Client: The target is Warthog protein 3 from Caenorhabditis: MLYHVEMFTIILLFGFSLADYCGSDQVPYGMEVHHSGVVRLMCSKPNCYDKNYSDCPERAESRHGCQKSNQWVGGFEKNIEGDLYTMCCEFEGLEKYAKVRYSDVRIRRGEFFEGEEKENDDGDVVKFDVIKDIRMHKDDEGQAYYNLTVLSFNCESIPDVKPAWYQKSQWPYFQFAKN

The starting nanobody, numbered sequentially, is: EVQLVESGGGLVQPGGSLRLSCAASGRTSRLRGMAWFRQAPGQEREFVAGISKSGDYTLYADSVRGRFTNSRDNSKNTLYLQMNSLRAEDTAVYYCAARTKAGLMSELMEGDMSYWGQGTLVTVSS

Backbone model:
Amino acid sequence: MLYHVEMFTIILLFGFSLADYCGSDQVPYGMEVHHSGVVRLMCSKPNCYDKNYSDCPERAESRHGCQKSNQWVGGFEKNIEGDLYTMCCEFEGLEKYAKVRYSDVRIRRGEFFEGEEKENDDGDVVKFDVIKDIRMHKDDEGQAYYNLTVLSFNCESIPDVKPAWYQKSQWPYFQFAKN
Amino acid sequence: EVQLVESGGGLVQPGGSLRLSCAASGRTSRLRGMAWFRQAPGQEREFVAGISKSGDYTLYADSVRGRFTNSRDNSKNTLYLQMNSLRAEDTAVYYCAARTKAGLMSELMEGDMSYWGQGTLVTVSS
Repeated sequence: MLYHVEMFTIILLFGFSLADYCGSDQVPYGMEVHHSGVVRLMCSKPNCYDKNYSDCPERAESRHGCQKSNQWVGGFEKNIEGDLYTMCCEFEGLEKYAKVRYSDVRIRRGEFFEGEEKENDDGDVVKFDVIKDIRMHKDDEGQAYYNLTVLSFNCESIPDVKPAWYQKSQWPYFQFAKN
Repeated sequence: EVQLVESGGGLVQPGGSLRLSCAASGRTSRLRGMAWFRQAPGQEREFVAGISKSGDYTLYADSVRGRFTNSRDNSKNTLYLQMNSLRAEDTAVYYCAARTKAGLMSELMEGDMSYWGQGTLVTVSS
């Protein structure tokens, strides 16, 4: 039994693979470009920051990458013409806690980049790589390739972070004493 | 620290199949790409197959492409190598290796691996 819709199911599958994103509670640490041209982000949740730190737009709307110093790429989408749009998530103070590790990682079909995490002896993440920006280009044969800007985020450079248990133990006393 | 332990090696006839496993333990959250290498007696260790952390992207040496399938189950921290249509020249000690460093993975180099298993012997013989 053949449907017109079923005969074109392959087209719908390509449509579903034209976008990917990590969301506001994960970070893009890597990227894959399949031999078919499908692009996927690699996402993780390092334990060094609160998952509510980044502020992401609802859509991948930037056509010219994520240019602000406090932005990283939270996701992307390609339109039907193949143009790349990025979702530029904002992290307050990113330039204070992160520095450029790689400014031009070039990824072609059949390649992938994986960023690094470093842990202390207790298994806590103390540094992690994050993809700040993704730019798409075409080679002389018309094949897409991607340039990544990669930051190294230093969890230990965040000066005012206190454990949640420490702040909770102080609040009952303060509340009774100062009100 | 990460420990890698291979298993599943053994004696098999030409044309047969074998499935290798590599169990990772310890601080495995840092692991990125993983790979299989093999070393026949009197030869240098050679790349066999590689896989990304997600498991979605795989690399194969030309000598095994189409016969071997590399996969991983991150819920069990285990890497697998399904070896089909085995040949006498596949006889070797097979090693599991894992990478933690950042990098582009268009070809997995032996020198880029951070952890190694002790190996499991595969013998393909009549």

Consultant: Every structure and outcome here is a computed prediction, untested by experiment.

Client: What happens with lysine 53 to tryptophan plus glycine 103 to methionine in the binder?

Consultant: Predicted affinity is lower. In the parent sequence, Lys53 in CDR2 and Gly103 in CDR3 both hydrogen-bond through their backbones to target Glu114. Added bulk may disturb this, but the mutant has no reliable pose to inspect.

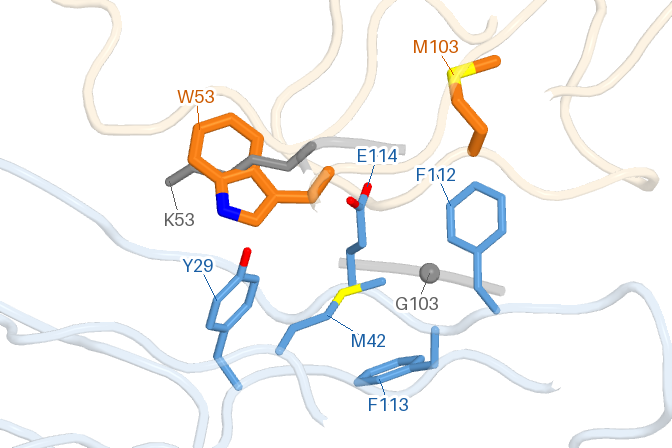
Lysine 53 to tryptophan and glycine 103 to methionine near target Phe112 and Glu114, with old side chains gray, new ones orange and target residues blue. Dashes in these pictures mark polar contacts in a single prediction; a bond that most other predictions lack is treated as absent in the text.

Client: And arginine 32 to glutamate with leucine 104 to asparagine?

Consultant: This pair lowers predicted affinity. Arg32 in CDR1 forms a salt bridge with target Glu117 and bonds to the Gly115 backbone, while Leu104 in CDR3 rests against target Ile107, Glu111 and Phe112. The mutant's placement is uncertain; charge reversal or lost hydrophobic contact could be responsible.

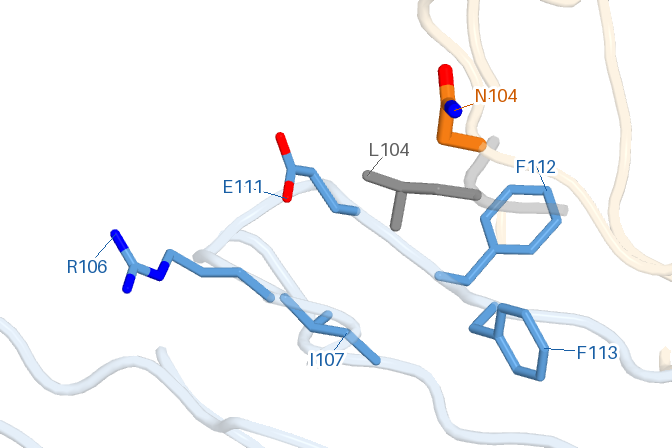
Leucine 104 to asparagine beside target Ile107, Glu111 and Phe112.

Client: Glycine 103 to glutamine?

Consultant: Predicted affinity comes out lower, with no dependable pose. Gly103 pairs backbone to backbone with target Glu114, an approach that may leave little room for a side chain.

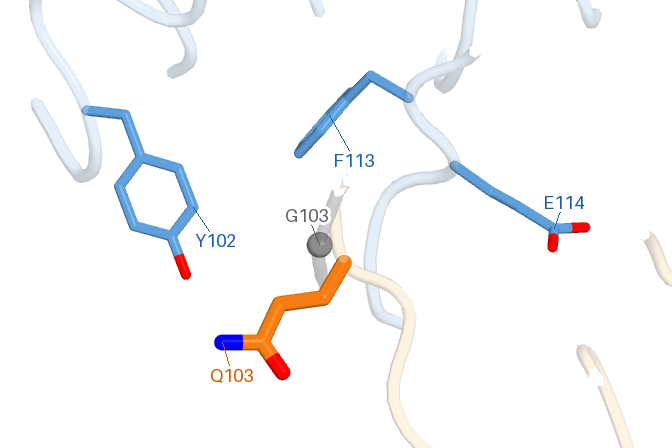
Glycine 103 to glutamine near target Tyr102, Phe113 and Glu114.

Client: How about serine 106 to glutamine?

Consultant: The mutant has lower predicted affinity. Ser106 in CDR3 sits against target Glu111. Glutamine is also polar but perhaps too long, though its position is unresolved.

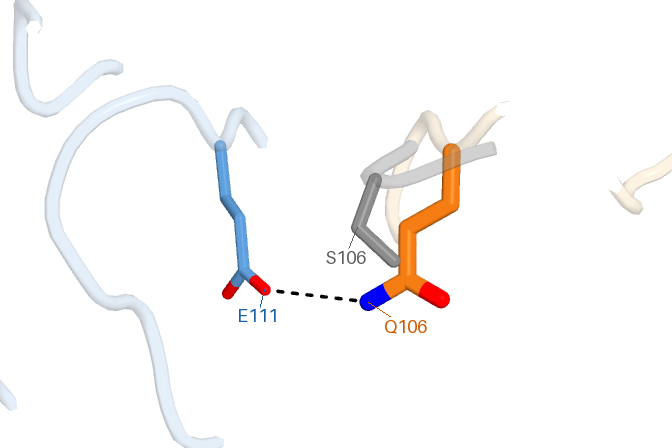
Serine 106 to glutamine beside target Glu111.

Client: Arginine 32 to lysine together with glycine 33 to lysine?

Consultant: Lower predicted affinity, and no trustworthy complex. Lys32 keeps the charge that pairs with target Glu117, but Lys33 adds bulk where CDR1's backbone bonds to target Glu114. Their effects cannot be separated here.

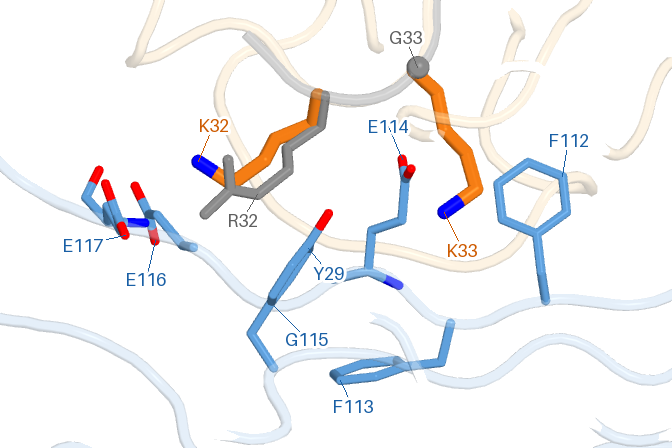
Arginine 32 to lysine and glycine 33 to lysine near target Glu114 through Glu117.

Client: What about glycine 33 to arginine and alanine 102 to histidine?

Consultant: Predicted affinity is lower again. Gly33 bonds to target Glu114, and Ala102 in CDR3 nestles against the target loop at Gly115 and Glu116. Either larger residue might crowd the interface, but the new arrangement is unclear.

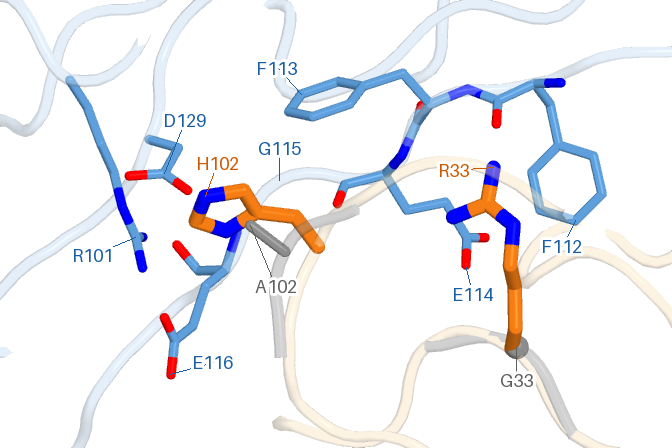
Glycine 33 to arginine and alanine 102 to histidine near target Glu114, Gly115 and Glu116.

Client: Glycine 103 to leucine?

Consultant: Leucine gives lower predicted affinity and no settled pose. A hydrophobic side chain apparently suits the backbone pairing with target Glu114 no better than polar glutamine.

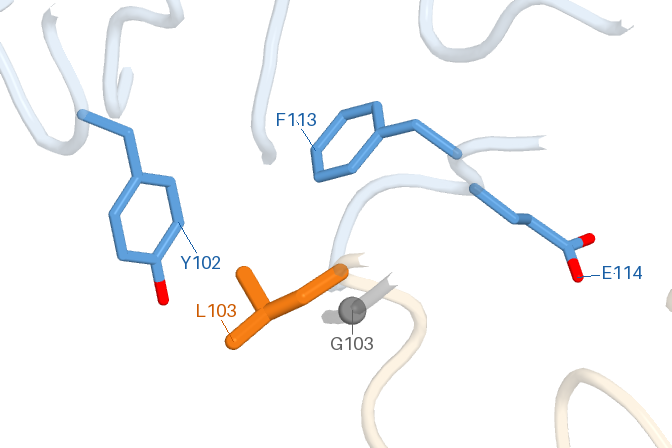
Glycine 103 to leucine near target Tyr102, Phe113 and Glu114.

Client: Glycine 103 to threonine?

Consultant: Predicted affinity is lower, and the docking is uncertain. Threonine is smaller, but its branching restricts the backbone, which may need glycine's freedom to meet target Glu114.

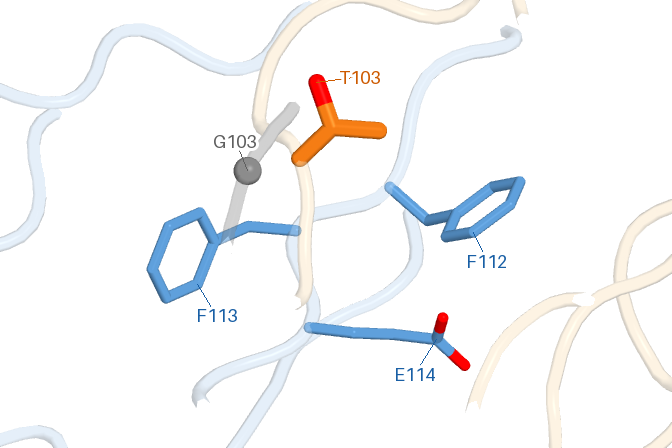
Glycine 103 to threonine beside target Phe112, Phe113 and Glu114.

Client: Glycine 103 to arginine?

Consultant: It yields lower predicted affinity, without a credible pose. Positive charge might seem to suit target Glu114, but the parent's bond joins two backbones, so fit probably outweighs charge.

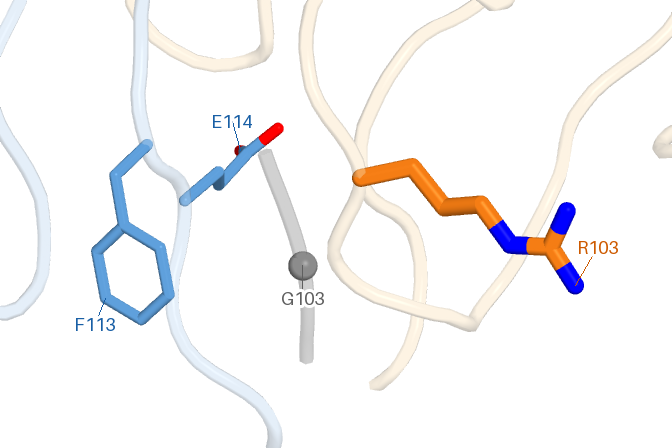
Glycine 103 to arginine beside target Phe113 and Glu114.

Client: What does arginine 32 to aspartate do?

Consultant: It makes predicted affinity lower. An acid replaces the partner of target Glu117, with Glu114 and Glu116 nearby. Repulsion is plausible, although no reliable pose confirms it.

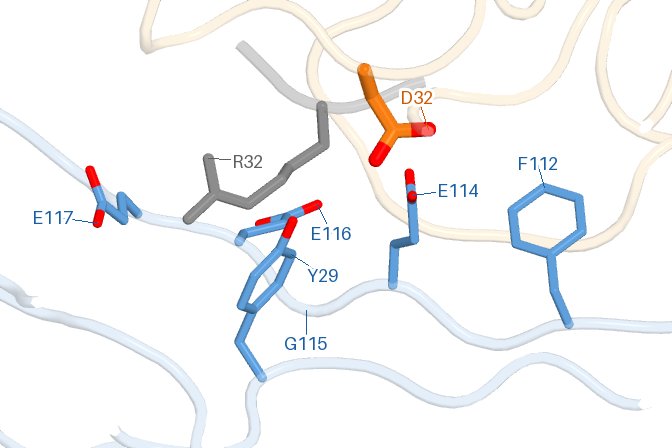
Arginine 32 to aspartate near target Glu114 through Glu117.

Client: Arginine 32 to asparagine with methionine 105 to leucine?

Consultant: Together they give lower predicted affinity and an undetermined pose. Asparagine lacks arginine's reach toward target Glu117. Met105 in CDR3 lies against target Phe112 and pairs with its backbone, and branched leucine may fit differently. Either could matter.

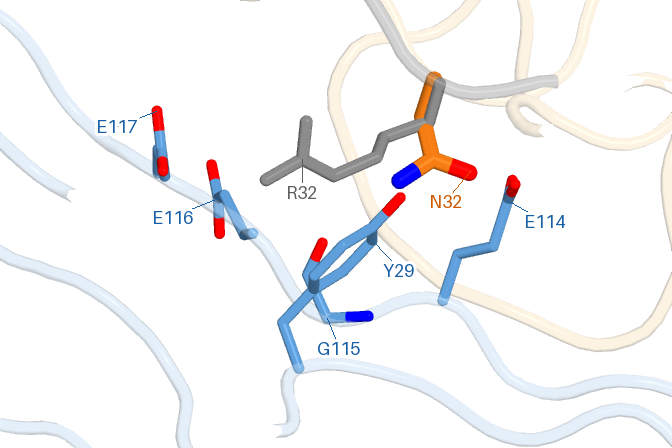
Arginine 32 to asparagine near target Glu114 through Glu117.

Client: Serine 29 to phenylalanine plus glycine 103 to phenylalanine?

Consultant: Predicted affinity is lower, with no convincing placement. The first mutation removes the CDR1 hydroxyl that can bond to target Glu119, and the second puts a ring at the backbone pairing with Glu114. Neither is isolated.

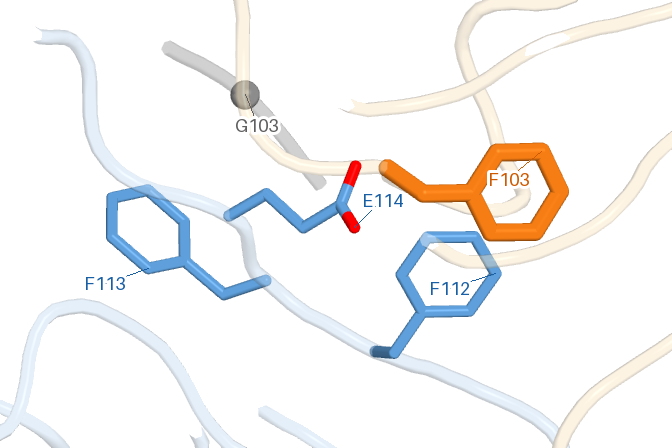
Glycine 103 to phenylalanine beside target Phe112, Phe113 and Glu114.

Client: And glycine 103 to glutamine with leucine 104 to asparagine?

Consultant: The combination has lower predicted affinity and no firm pose. Gln103 is unfavorable alone, so this reveals little about replacing the leucine against target Ile107 and Phe112.

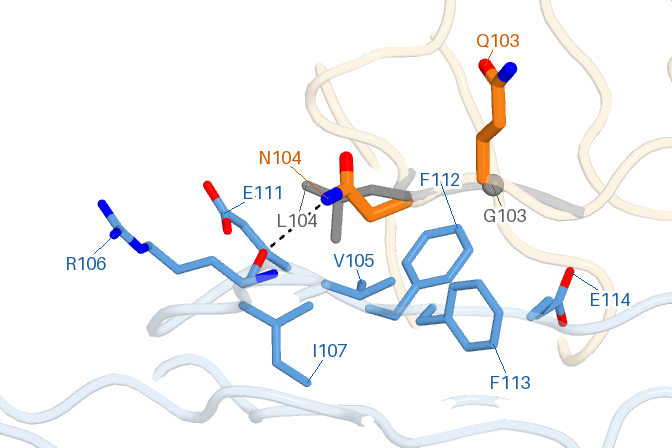
Glycine 103 to glutamine and leucine 104 to asparagine near target Ile107 and Glu111 through Glu114.

Client: Aspartate 56 to glutamate?

Consultant: Predicted affinity is much higher, and this mutant becomes the parent sequence. The contacts do not explain the gain: either acid at this CDR2 position only grazes target Arg40.

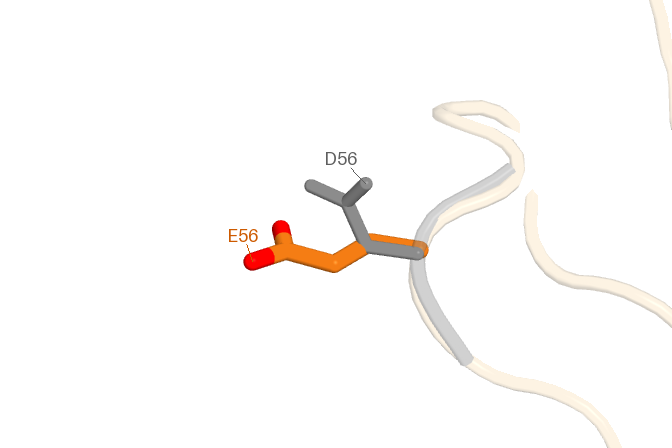
Aspartate 56 to glutamate, with no target residue close enough to draw.

Client: Arginine 32 to tyrosine with glutamate 56 to threonine?

Consultant: Much higher predicted affinity, so both mutations enter the parent sequence. With Glu56 present, Arg32 merely brushes target Glu114, Glu116 and Glu117. Tyr32 instead lies against Glu116 and hydrogen-bonds to the Glu117 backbone. Thr56 makes no lasting contact, and binder Leu104 loosens from target Ile107 and Glu111. The tyrosine's contacts plausibly help, but the gain belongs to the pair.

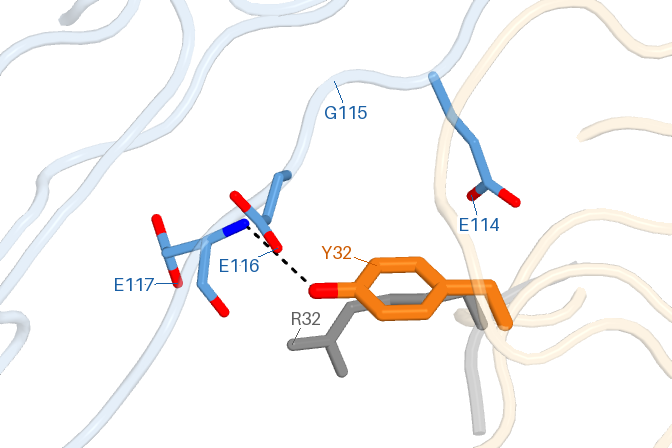
Arginine 32 to tyrosine beside target Glu114 through Glu117.

Client: Tyrosine 32 to phenylalanine and leucine 104 to isoleucine?

Consultant: Predicted affinity is much lower. Phe32 still rests on target Glu116 but loses the Glu117 backbone bond, suggesting the hydroxyl matters. Ile104 presses against target Val105, Ile107 and Glu111, which leucine only skims, while binder Leu59 loses contact with target Gly110. Either mutation could account for the drop.

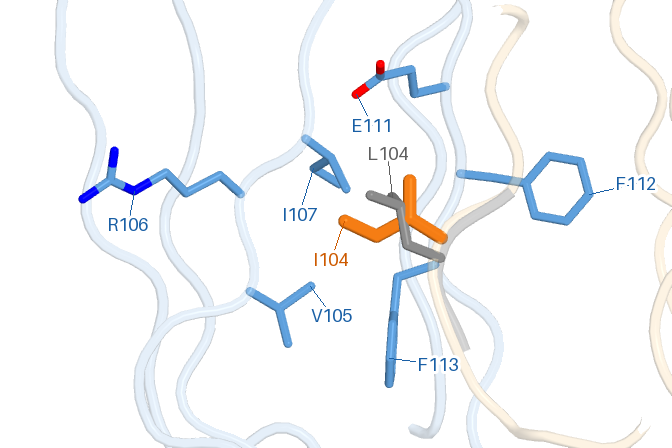
Leucine 104 to isoleucine near target Val105, Ile107 and Glu111.

Client: Glycine 33 to lysine?

Consultant: This leaves predicted affinity much lower, with no reliable pose. Gly33's backbone bond to target Glu114 probably needs a closeness that long side chains prevent, consistent with the earlier lysine and arginine mutants.

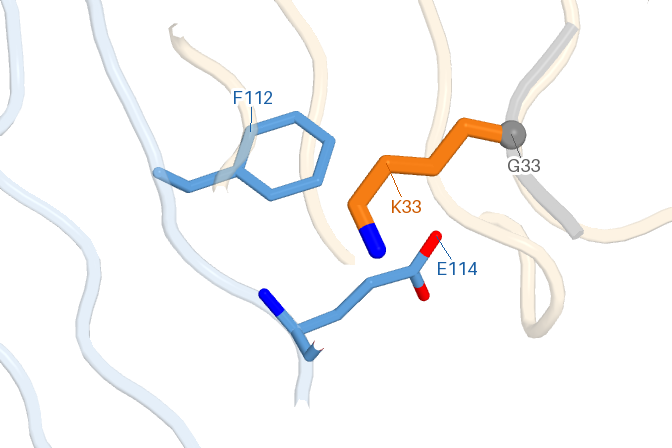
Glycine 33 to lysine near target Phe112 and Glu114.

Client: Which design is best overall?

Consultant: The one carrying arginine 32 to tyrosine and aspartate 56 to threonine, with a confidently modelled interface and much higher predicted affinity than the start: EVQLVESGGGLVQPGGSLRLSCAASGRTSRLYGMAWFRQAPGQEREFVAGISKSGTYTLYADSVRGRFTNSRDNSKNTLYLQMNSLRAEDTAVYYCAARTKAGLMSELMEGDMSYWGQGTLVTVSS

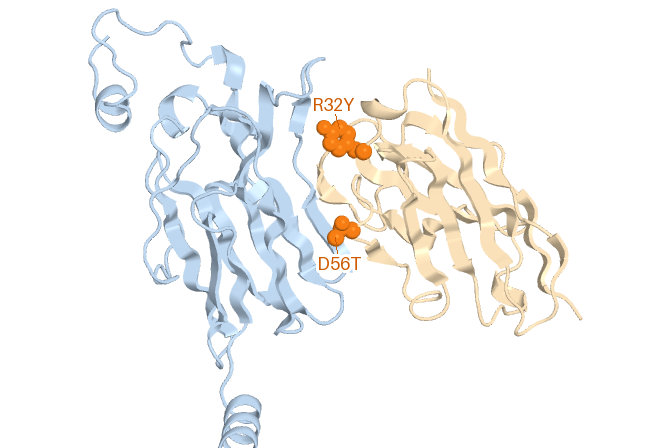
The final complex, with the target pale blue, the binder pale orange and the changed side chains as orange spheres.

Client: What does this target want from a binder?

Consultant: The predictions favor close backbone contact along the target's strand at Phe112 to Glu114. Binder Gly33, Lys53 and Gly103 bond to Glu114, and Met105 pairs with Phe112. That phenylalanine also gathers binder Ser52, Tyr57, Leu59 and Met105 around it, suggesting a need for largely hydrophobic cover. Tyr57 further contacts target Glu32 and Met42, and framework Arg65 meets target His35.

They also favor glycine at binder positions 33 and 103, small Ser106 against target Glu111 and, less certainly, small Ala102 against the target loop. At binder position 32, the best design offers a ring for target Glu116 and a hydrogen bond to the Glu117 backbone, with no salt bridge needed. Position 56 influences the predictions without a clear structural reason.

The mutations to avoid, on these predictions, are added side chains at the two glycines, even positive ones facing this acidic surface, an acid at 32, and glutamine at 106.